Biochemist: What is the target, and where is the site?

Structural biologist: It is a DUF6883 domain-containing protein from Chromatiaceae. The site combines a helical face with neighbouring loops. Structures and outcomes here are model predictions, with no binding measured.

Biochemist: The target sequence is MKIPNYSNAVVEARKVADYLLSLKHPEGESKARFFLGWGFSRRRWQLLASALTKHAEENDYSAAIQGKHGTKYVVVGSISAPKGTTPPIKTIWMVDDEEEYPRLITAYPES

The starting nanobody, numbered sequentially, is EVQLVESGGGLVQAGGSLRLSCVASGILTDDTALAWYRQPPGNERDWVATIVRRATYYADSVKGRFTVSRDNAKNTLYLQMNSLEPEDTATYYCWDFMEKIWGQGTLVTVSS

Computed backbone of the complex, before any changes:
Amino acid sequence: MKIPNYSNAVVEARKVADYLLSLKHPEGESKARFFLGWGFSRRRWQLLASALTKHAEENDYSAAIQGKHGTKYVVVGSISAPKGTTPPIKTIWMVDDEEEYPRLITAYPES
Amino acid sequence: EVQLVESGGGLVQAGGSLRLSCVASGILTDDTALAWYRQPPGNERDWVATIVRRATYYADSVKGRFTVSRDNAKNTLYLQMNSLEPEDTATYYCWDFMEKIWGQGTLVTVSS
């Protein structure tokens, strides 16, 4: 079963360029090393945004965690990386009660 | 091999509108990440807008005035430019992130 409203999933430019691909972000640095090592880059951050939205569209969620303001969904599956590999990743999406579309919270390697 | 050809540039008065086209020689799909860039006279090439799958992204300087879109059946990327200002004067380029290919550019001149 896919996350709800996956066709309207949102990946914010700042989340990708300034967090997931930034070695200077204190909480994102370890994730950035993986994505950069797979051939993604800040200059071409749009490729990672594309891969993350495709990841939510093509994979079923493995967990749904209801919270106070909405539900978090965990999606596990491979992405196509610029270096030609298909590494497994986990993406976490928030669906707020009022907005009904998923937005990316974070992504990182699966295992 | 993909080639990109921009068109639709020209001279326009401030406040006016233009629609740019970028025709790709290859097949465009939702997985094709495409962008518009511009190079003002004497300056470096700056990012303008990107379309990736169903999402659109814009530089702050053009938000609300420019709209990027794509027609995969026509292998064409569009940039609708409204409320043009003299600072929008530049050569506009189409870019394919996967193929790392630029188009030849189309000149937009906005007069006051």
């Amino acid at each position: 079963m896919k996350i709800p409203n996956y066709s309207n999933a949102v990946v914010e430019a700042r989340k990708v360029a300034d967090y997931l691909l930034s070695l200077k972000h204190p909480e994102g640095e370890s994730k950035a090393r993986f994505f950069l090592g797979w051939g993604f880059s800040r200059r071409r951050w749009q490729l990672l945004a594309s891969a993350l939205t495709k990841h939510a569209e093509e994979n079923d969620y493995s967990a749904a965690i209801q919270g106070k303001h909405g539900t978090k969904y965990v999606v596990v599956g491979s992405i196509s990386a610029p270096k030609g590999t298909t590494p497994p990743i986990k993406t976490i999406w928030m669906v707020d009660d009022e907005e009904e579309y998923p937005r990316l919270i974070t992504a990182y390697p699966e295992s | 091999e993909v080639q990109l050809v921009e068109s639709g540039g020209g001279l326009v008065q401030a406040g006016g509108s233009l629609r740019l086209s970028c025709v790709a020689s290859g097949i465009l799909t939702d997985d094709t990440a495409l962008a518009w860039y511009r190079q003002p006279p004497g300056n470096e090439r700056d990012w303008v807008a990107t379309i990736v799958r169903r999402a659109t992204y814009y530089a702050d300087s053009v938000k609300g005035r420019f709209t990027v879109s794509r027609d995969n059946a026509k292998n064409t990327l569009y940039l609708q430019m409204n409320s043009l200002e003299p600072e929008d004067t530049a050569t506009y380029y189409c870019w394919d992130f996967m193929e790392k290919i630029w188009g030849q550019g189309t000149l937009v001149t906005v007069s006051s």

How do they meet?

Structural biologist: The nanobody's CDR2 runs along target S50 and Q46, while F97 in CDR3 rests on target R44, Q46 and L47. Binder D31 and R53 form salt bridges with target K54 and E57, respectively.

Biochemist: Each variant is made from the best design so far, the incumbent. Categorise L28I/D31S/A55I: affinity-enhancing, reducing or neutral?

Structural biologist: Predicted affinity-reducing, with no reliable pose. In CDR1, D31S removes the charge that pairs with target K54, which may matter. Neither other position had a steady contact.

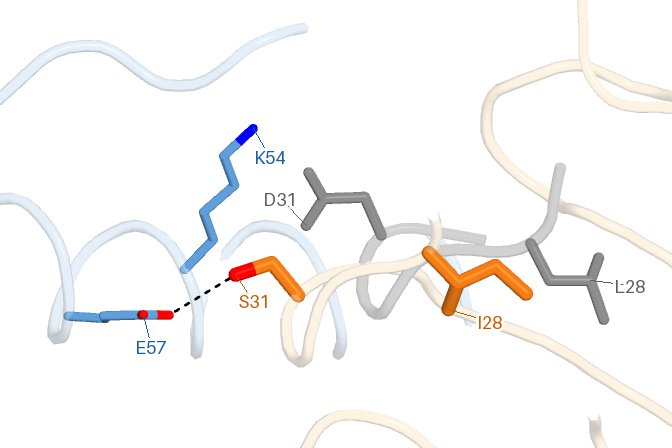
D31S and L28I near target K54 and E57, with old side chains gray, new ones orange and target residues blue. Dashes in these pictures mark polar contacts in a single prediction; a bond that most other predictions lack is treated as absent in the text.

Biochemist: Is D31S/T32D/K100E a gain or a loss?

Structural biologist: A large predicted loss. D31's salt bridge goes, and acids replace two residues that lacked steady contacts. The model cannot place this variant confidently, so the cause is unclear.

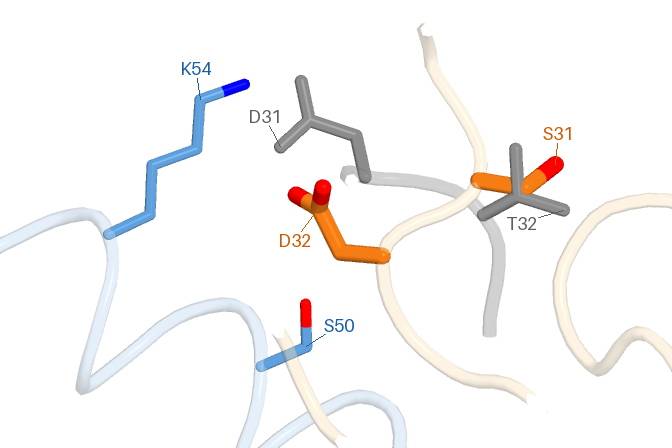
D31S and T32D with target S50 and K54.

Biochemist: Claim: A55I and the incumbent bind about equally.

Structural biologist: True, as modelled. The larger CDR2 side chain newly reaches target V10 and T53, without evident benefit. The starting design stays.

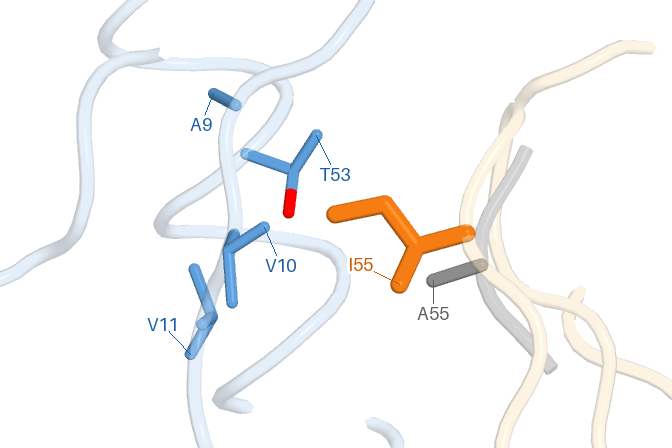
A55I with target A9, V10, V11 and T53.

Biochemist: Categorise Y57P.

Structural biologist: Strongly affinity-reducing in the prediction, with no dependable pose. This CDR2 tyrosine hydrogen-bonds to the backbone of target V11 and lies against A13 and W45. Proline lacks both its hydroxyl and its aromatic ring.

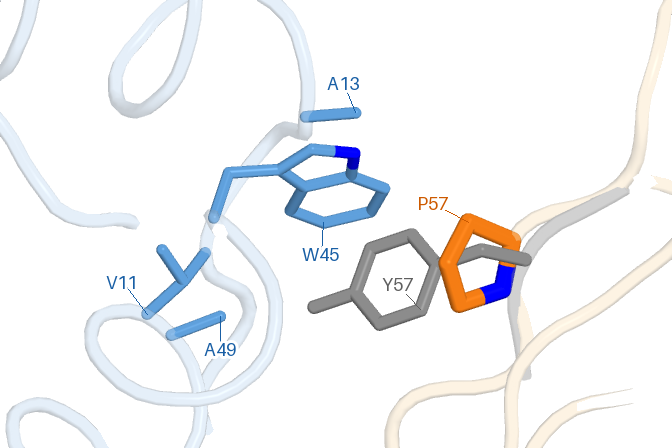
Y57P on the incumbent's pose, with target V11, A13 and W45.

Biochemist: D31S/T32D/A55I: gain or loss?

Structural biologist: A predicted gain, and the new incumbent. The salt bridge to target K54 moves from binder position 31 to 32, I55 grazes the target's N8–V10 loop, and binder R54 hydrogen-bonds to N8. The acid may be better placed, but the same CDR1 pair fared badly alongside K100E, so context matters.

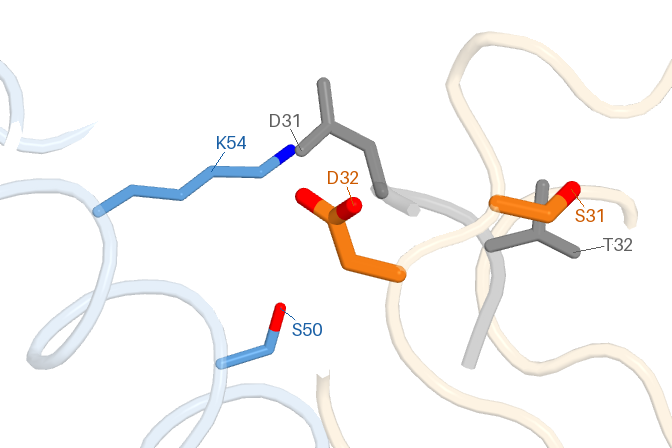
D31S and T32D with target S50 and K54.

Biochemist: Claim: Y57K ties with the incumbent.

Structural biologist: False; predicted binding is far worse, and the pose uncertain. Lysine can donate hydrogen bonds but offers target W45 no flat surface. Together with proline, that suggests the ring matters.

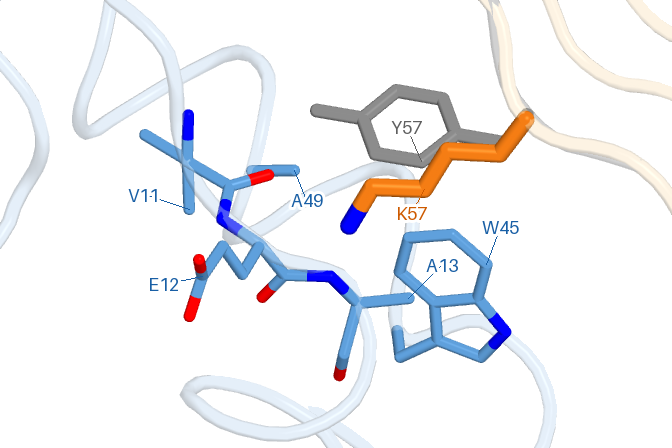
Y57K on the incumbent's pose, with target V11, A13 and W45.

Biochemist: Where does R53Q/R54F/F97M fall?

Structural biologist: Strongly affinity-reducing, by prediction. It removes the arginines that engage target E57 and N8, plus the ring against target R44 and Q46. No convincing pose remains, and the three effects cannot be separated.

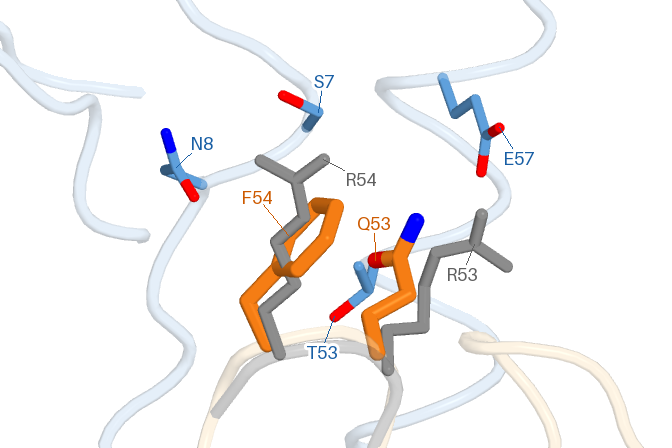
R53Q and R54F on the incumbent's pose, with target S7, N8, T53 and E57.

Biochemist: Does V52T gain or lose?

Structural biologist: It is expected to lose. Threonine still touches target S50, but the neighbouring CDR2 arginines rearrange, giving up contacts with target T53 and N8 while making others. Swapping a methyl for a hydroxyl probably suits this spot poorly.

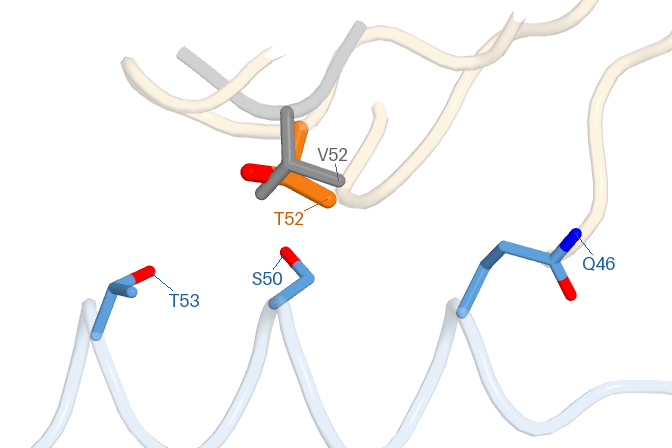
V52T with target Q46, S50 and T53.

Biochemist: Claim: D30N/D32N/A33M binds about as well as the incumbent.

Structural biologist: False; it models far worse, without a settled pose. CDR1 loses two charges, including the partner of target K54, and methionine may crowd target S50, which alanine only brushed.

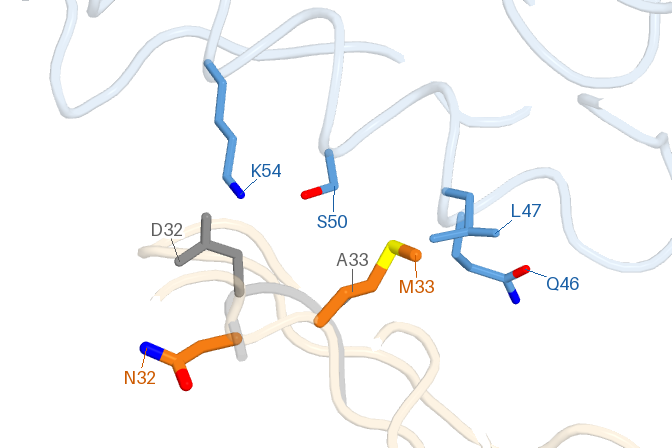
A33M and D32N on the incumbent's pose, with target Q46, L47, S50 and K54.

Biochemist: Categorise V52I.

Structural biologist: Predicted affinity-enhancing, so it becomes the incumbent. Valine touched target S50; isoleucine covers A49, S50 and T53, although binder R53 leaves T53. One extra carbon seems to fill out the fit against the helix.

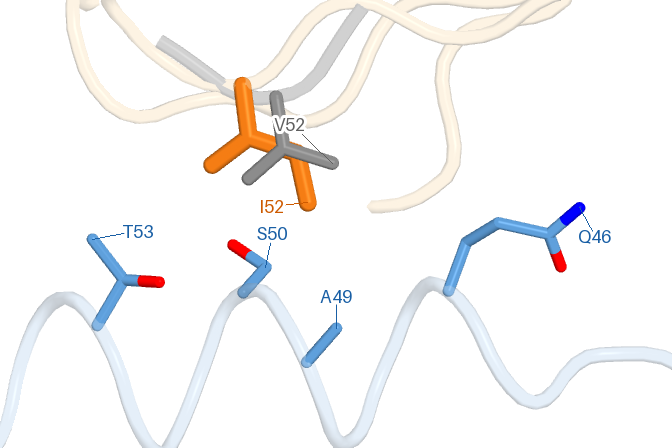
V52I with target Q46, A49, S50 and T53.

Biochemist: Gain or loss for D32V/I55V/F97Q?

Structural biologist: A large computed loss. V32 rests on target S50 and K54 but has no charge, and V55 still meets target V10. Q97 keeps target L47 and hydrogen-bonds to S50, yet abandons R44 and Q46. Binder S31 and Y37 also lose hydrogen bonds. The new contacts apparently cannot compensate.

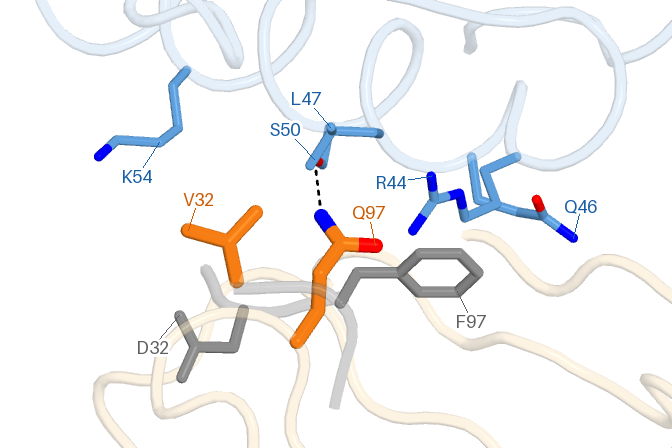
F97Q and D32V with target R44, Q46, L47, S50 and K54.

Biochemist: Claim: A33E/R53D/M98H matches the incumbent.

Structural biologist: False; far weaker binding is predicted, with no trustworthy pose. R53D turns a salt bridge with target E57 into possible repulsion. A33 and M98 had only glancing contacts, though their replacements could contribute.

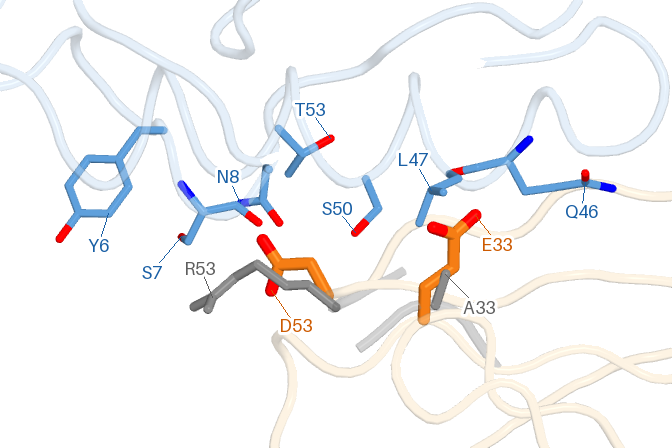
R53D and A33E on the incumbent's pose, with target S7, Q46, S50 and T53.

Biochemist: Which category for I52L/I55L/F97R?

Structural biologist: Strongly affinity-reducing, as computed, and the pose is unresolved. The leucines reshape side chains fitted against the target's helix and V10, while arginine replaces the ring beside positively charged target R44. Either poor fit or repulsion is plausible.

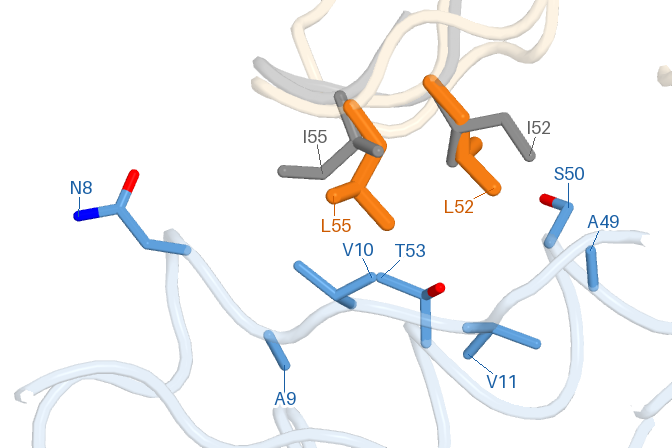
I52L and I55L on the incumbent's pose, with target V10, A49, S50 and T53.

Biochemist: Is T50Y/R54Q/W95E a gain or a loss?

Structural biologist: A large predicted loss, without a credible pose. Tyrosine may be too bulky where threonine meets target Q46. The variant also sheds the arginine bonded to target S7 and the tryptophan against target R44.

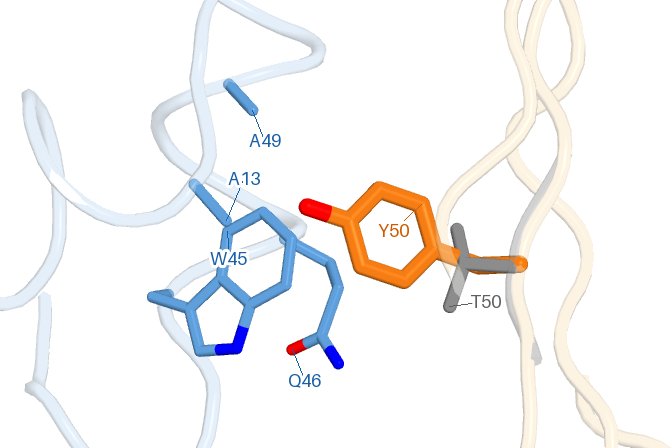
T50Y on the incumbent's pose, with target A13, W45, Q46 and A49.

Biochemist: Claim: E99R and the incumbent bind about equally.

Structural biologist: True in the model, and the incumbent stays. Neither side chain at this CDR3 position steadily contacts the target. Binder Y37 loses its hydrogen bond to target R44 at no apparent cost.

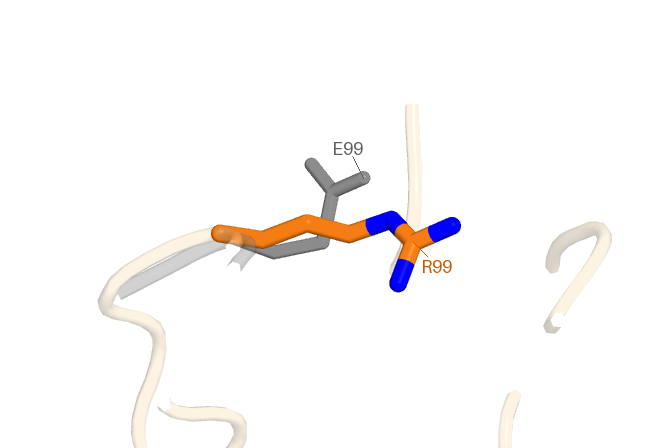
E99R, with no target residue close enough to draw.

Biochemist: Categorise K100E.

Structural biologist: Predicted affinity-reducing. Lysine had no steady contact, whereas glutamate forms a salt bridge with target R44. Binder Y37's bond to R44 disappears, but that also happens with E99R, so the contacts do not explain the decline.

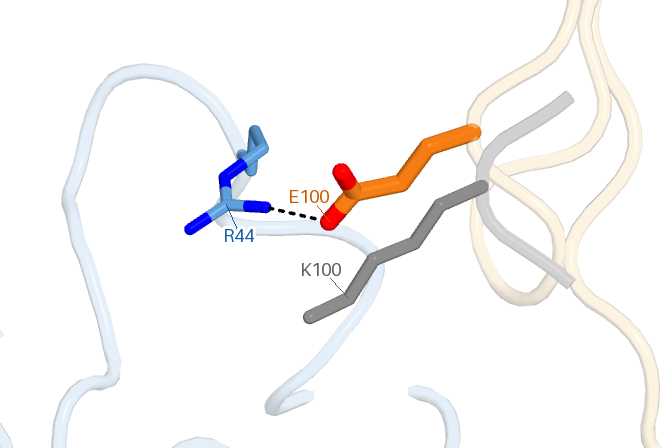
K100E with target R44.

Biochemist: And S31T/E99R/K100E, gain or loss?

Structural biologist: A predicted gain, making it the incumbent. T31 keeps serine's backbone hydrogen bond to target S50 and its contact with K54. E100 pairs with target R44, and binder A33 and I55 gain packing on target Q46 and A9, respectively. R99 makes no steady contact but may offset the added acid. Neither CDR3 mutation helps alone, and S31T has no separate test, so credit goes to the combination.

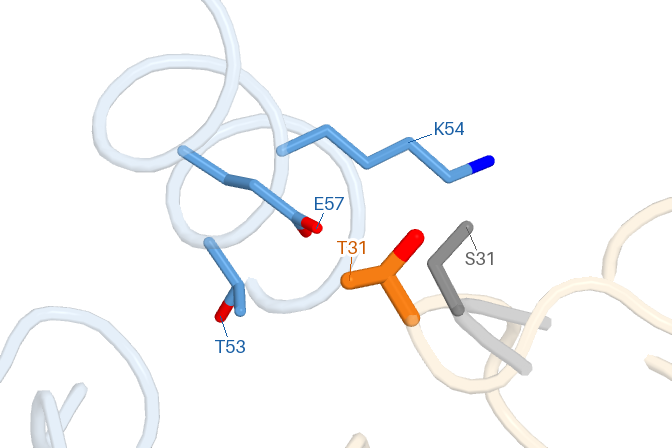
S31T with target T53, K54 and E57.

Biochemist: Claim: I52M/I55L/E100D is level with the incumbent.

Structural biologist: False; it is predicted to bind far worse. M52 loses target T53, L55 loses target A9, and the shorter D100 touches target R44 without a salt bridge. CDR1 also lets go of target S50 and K54, despite new contacts elsewhere. Precise shape and reach seem to matter.

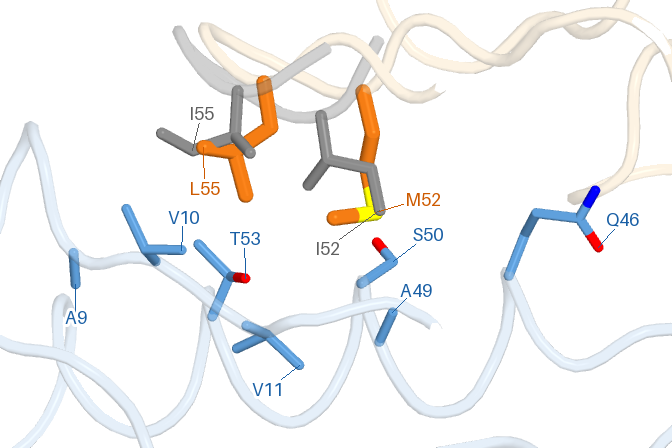
I52M and I55L with target A9, V10, A49, S50 and T53.

Biochemist: Which design is best overall?

Structural biologist: The one carrying D31T/T32D/V52I/A55I/E99R/K100E relative to the start. Its predicted binding is far better, with a confidently modelled interface.

Its sequence is EVQLVESGGGLVQAGGSLRLSCVASGILTDTDALAWYRQPPGNERDWVATIIRRITYYADSVKGRFTVSRDNAKNTLYLQMNSLEPEDTATYYCWDFMREIWGQGTLVTVSS

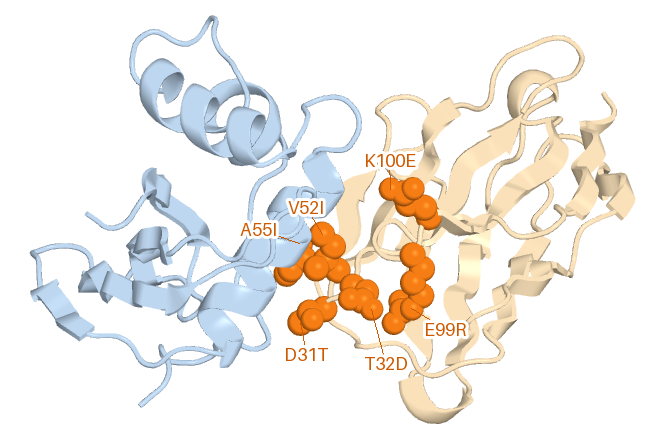
The final complex, with the target pale blue, the binder pale orange and side chains differing from the start as orange spheres.

Biochemist: What does this target want from a binder?

Structural biologist: The predictions favor isoleucine at binder position 52 against the target helix, and tyrosine at 57 beside target V11, A13 and W45. Single mutations support both. Evidence from combinations favors F97 against target R44, Q46 and L47, and complementary charges: D32 for target K54, R53 for target E57, and E100 for target R44, the last only alongside T31 and R99. I55 adds packing on the target's loop, though position 55 gains nothing from isoleucine alone.

They disfavor replacing the tyrosine with proline or lysine, or putting threonine at 52. Variants that strip those charges, replace F97 or add bulk at 33 or 50 also model poorly, though always with other mutations present. A new contact, even a salt bridge, does not guarantee better predicted binding.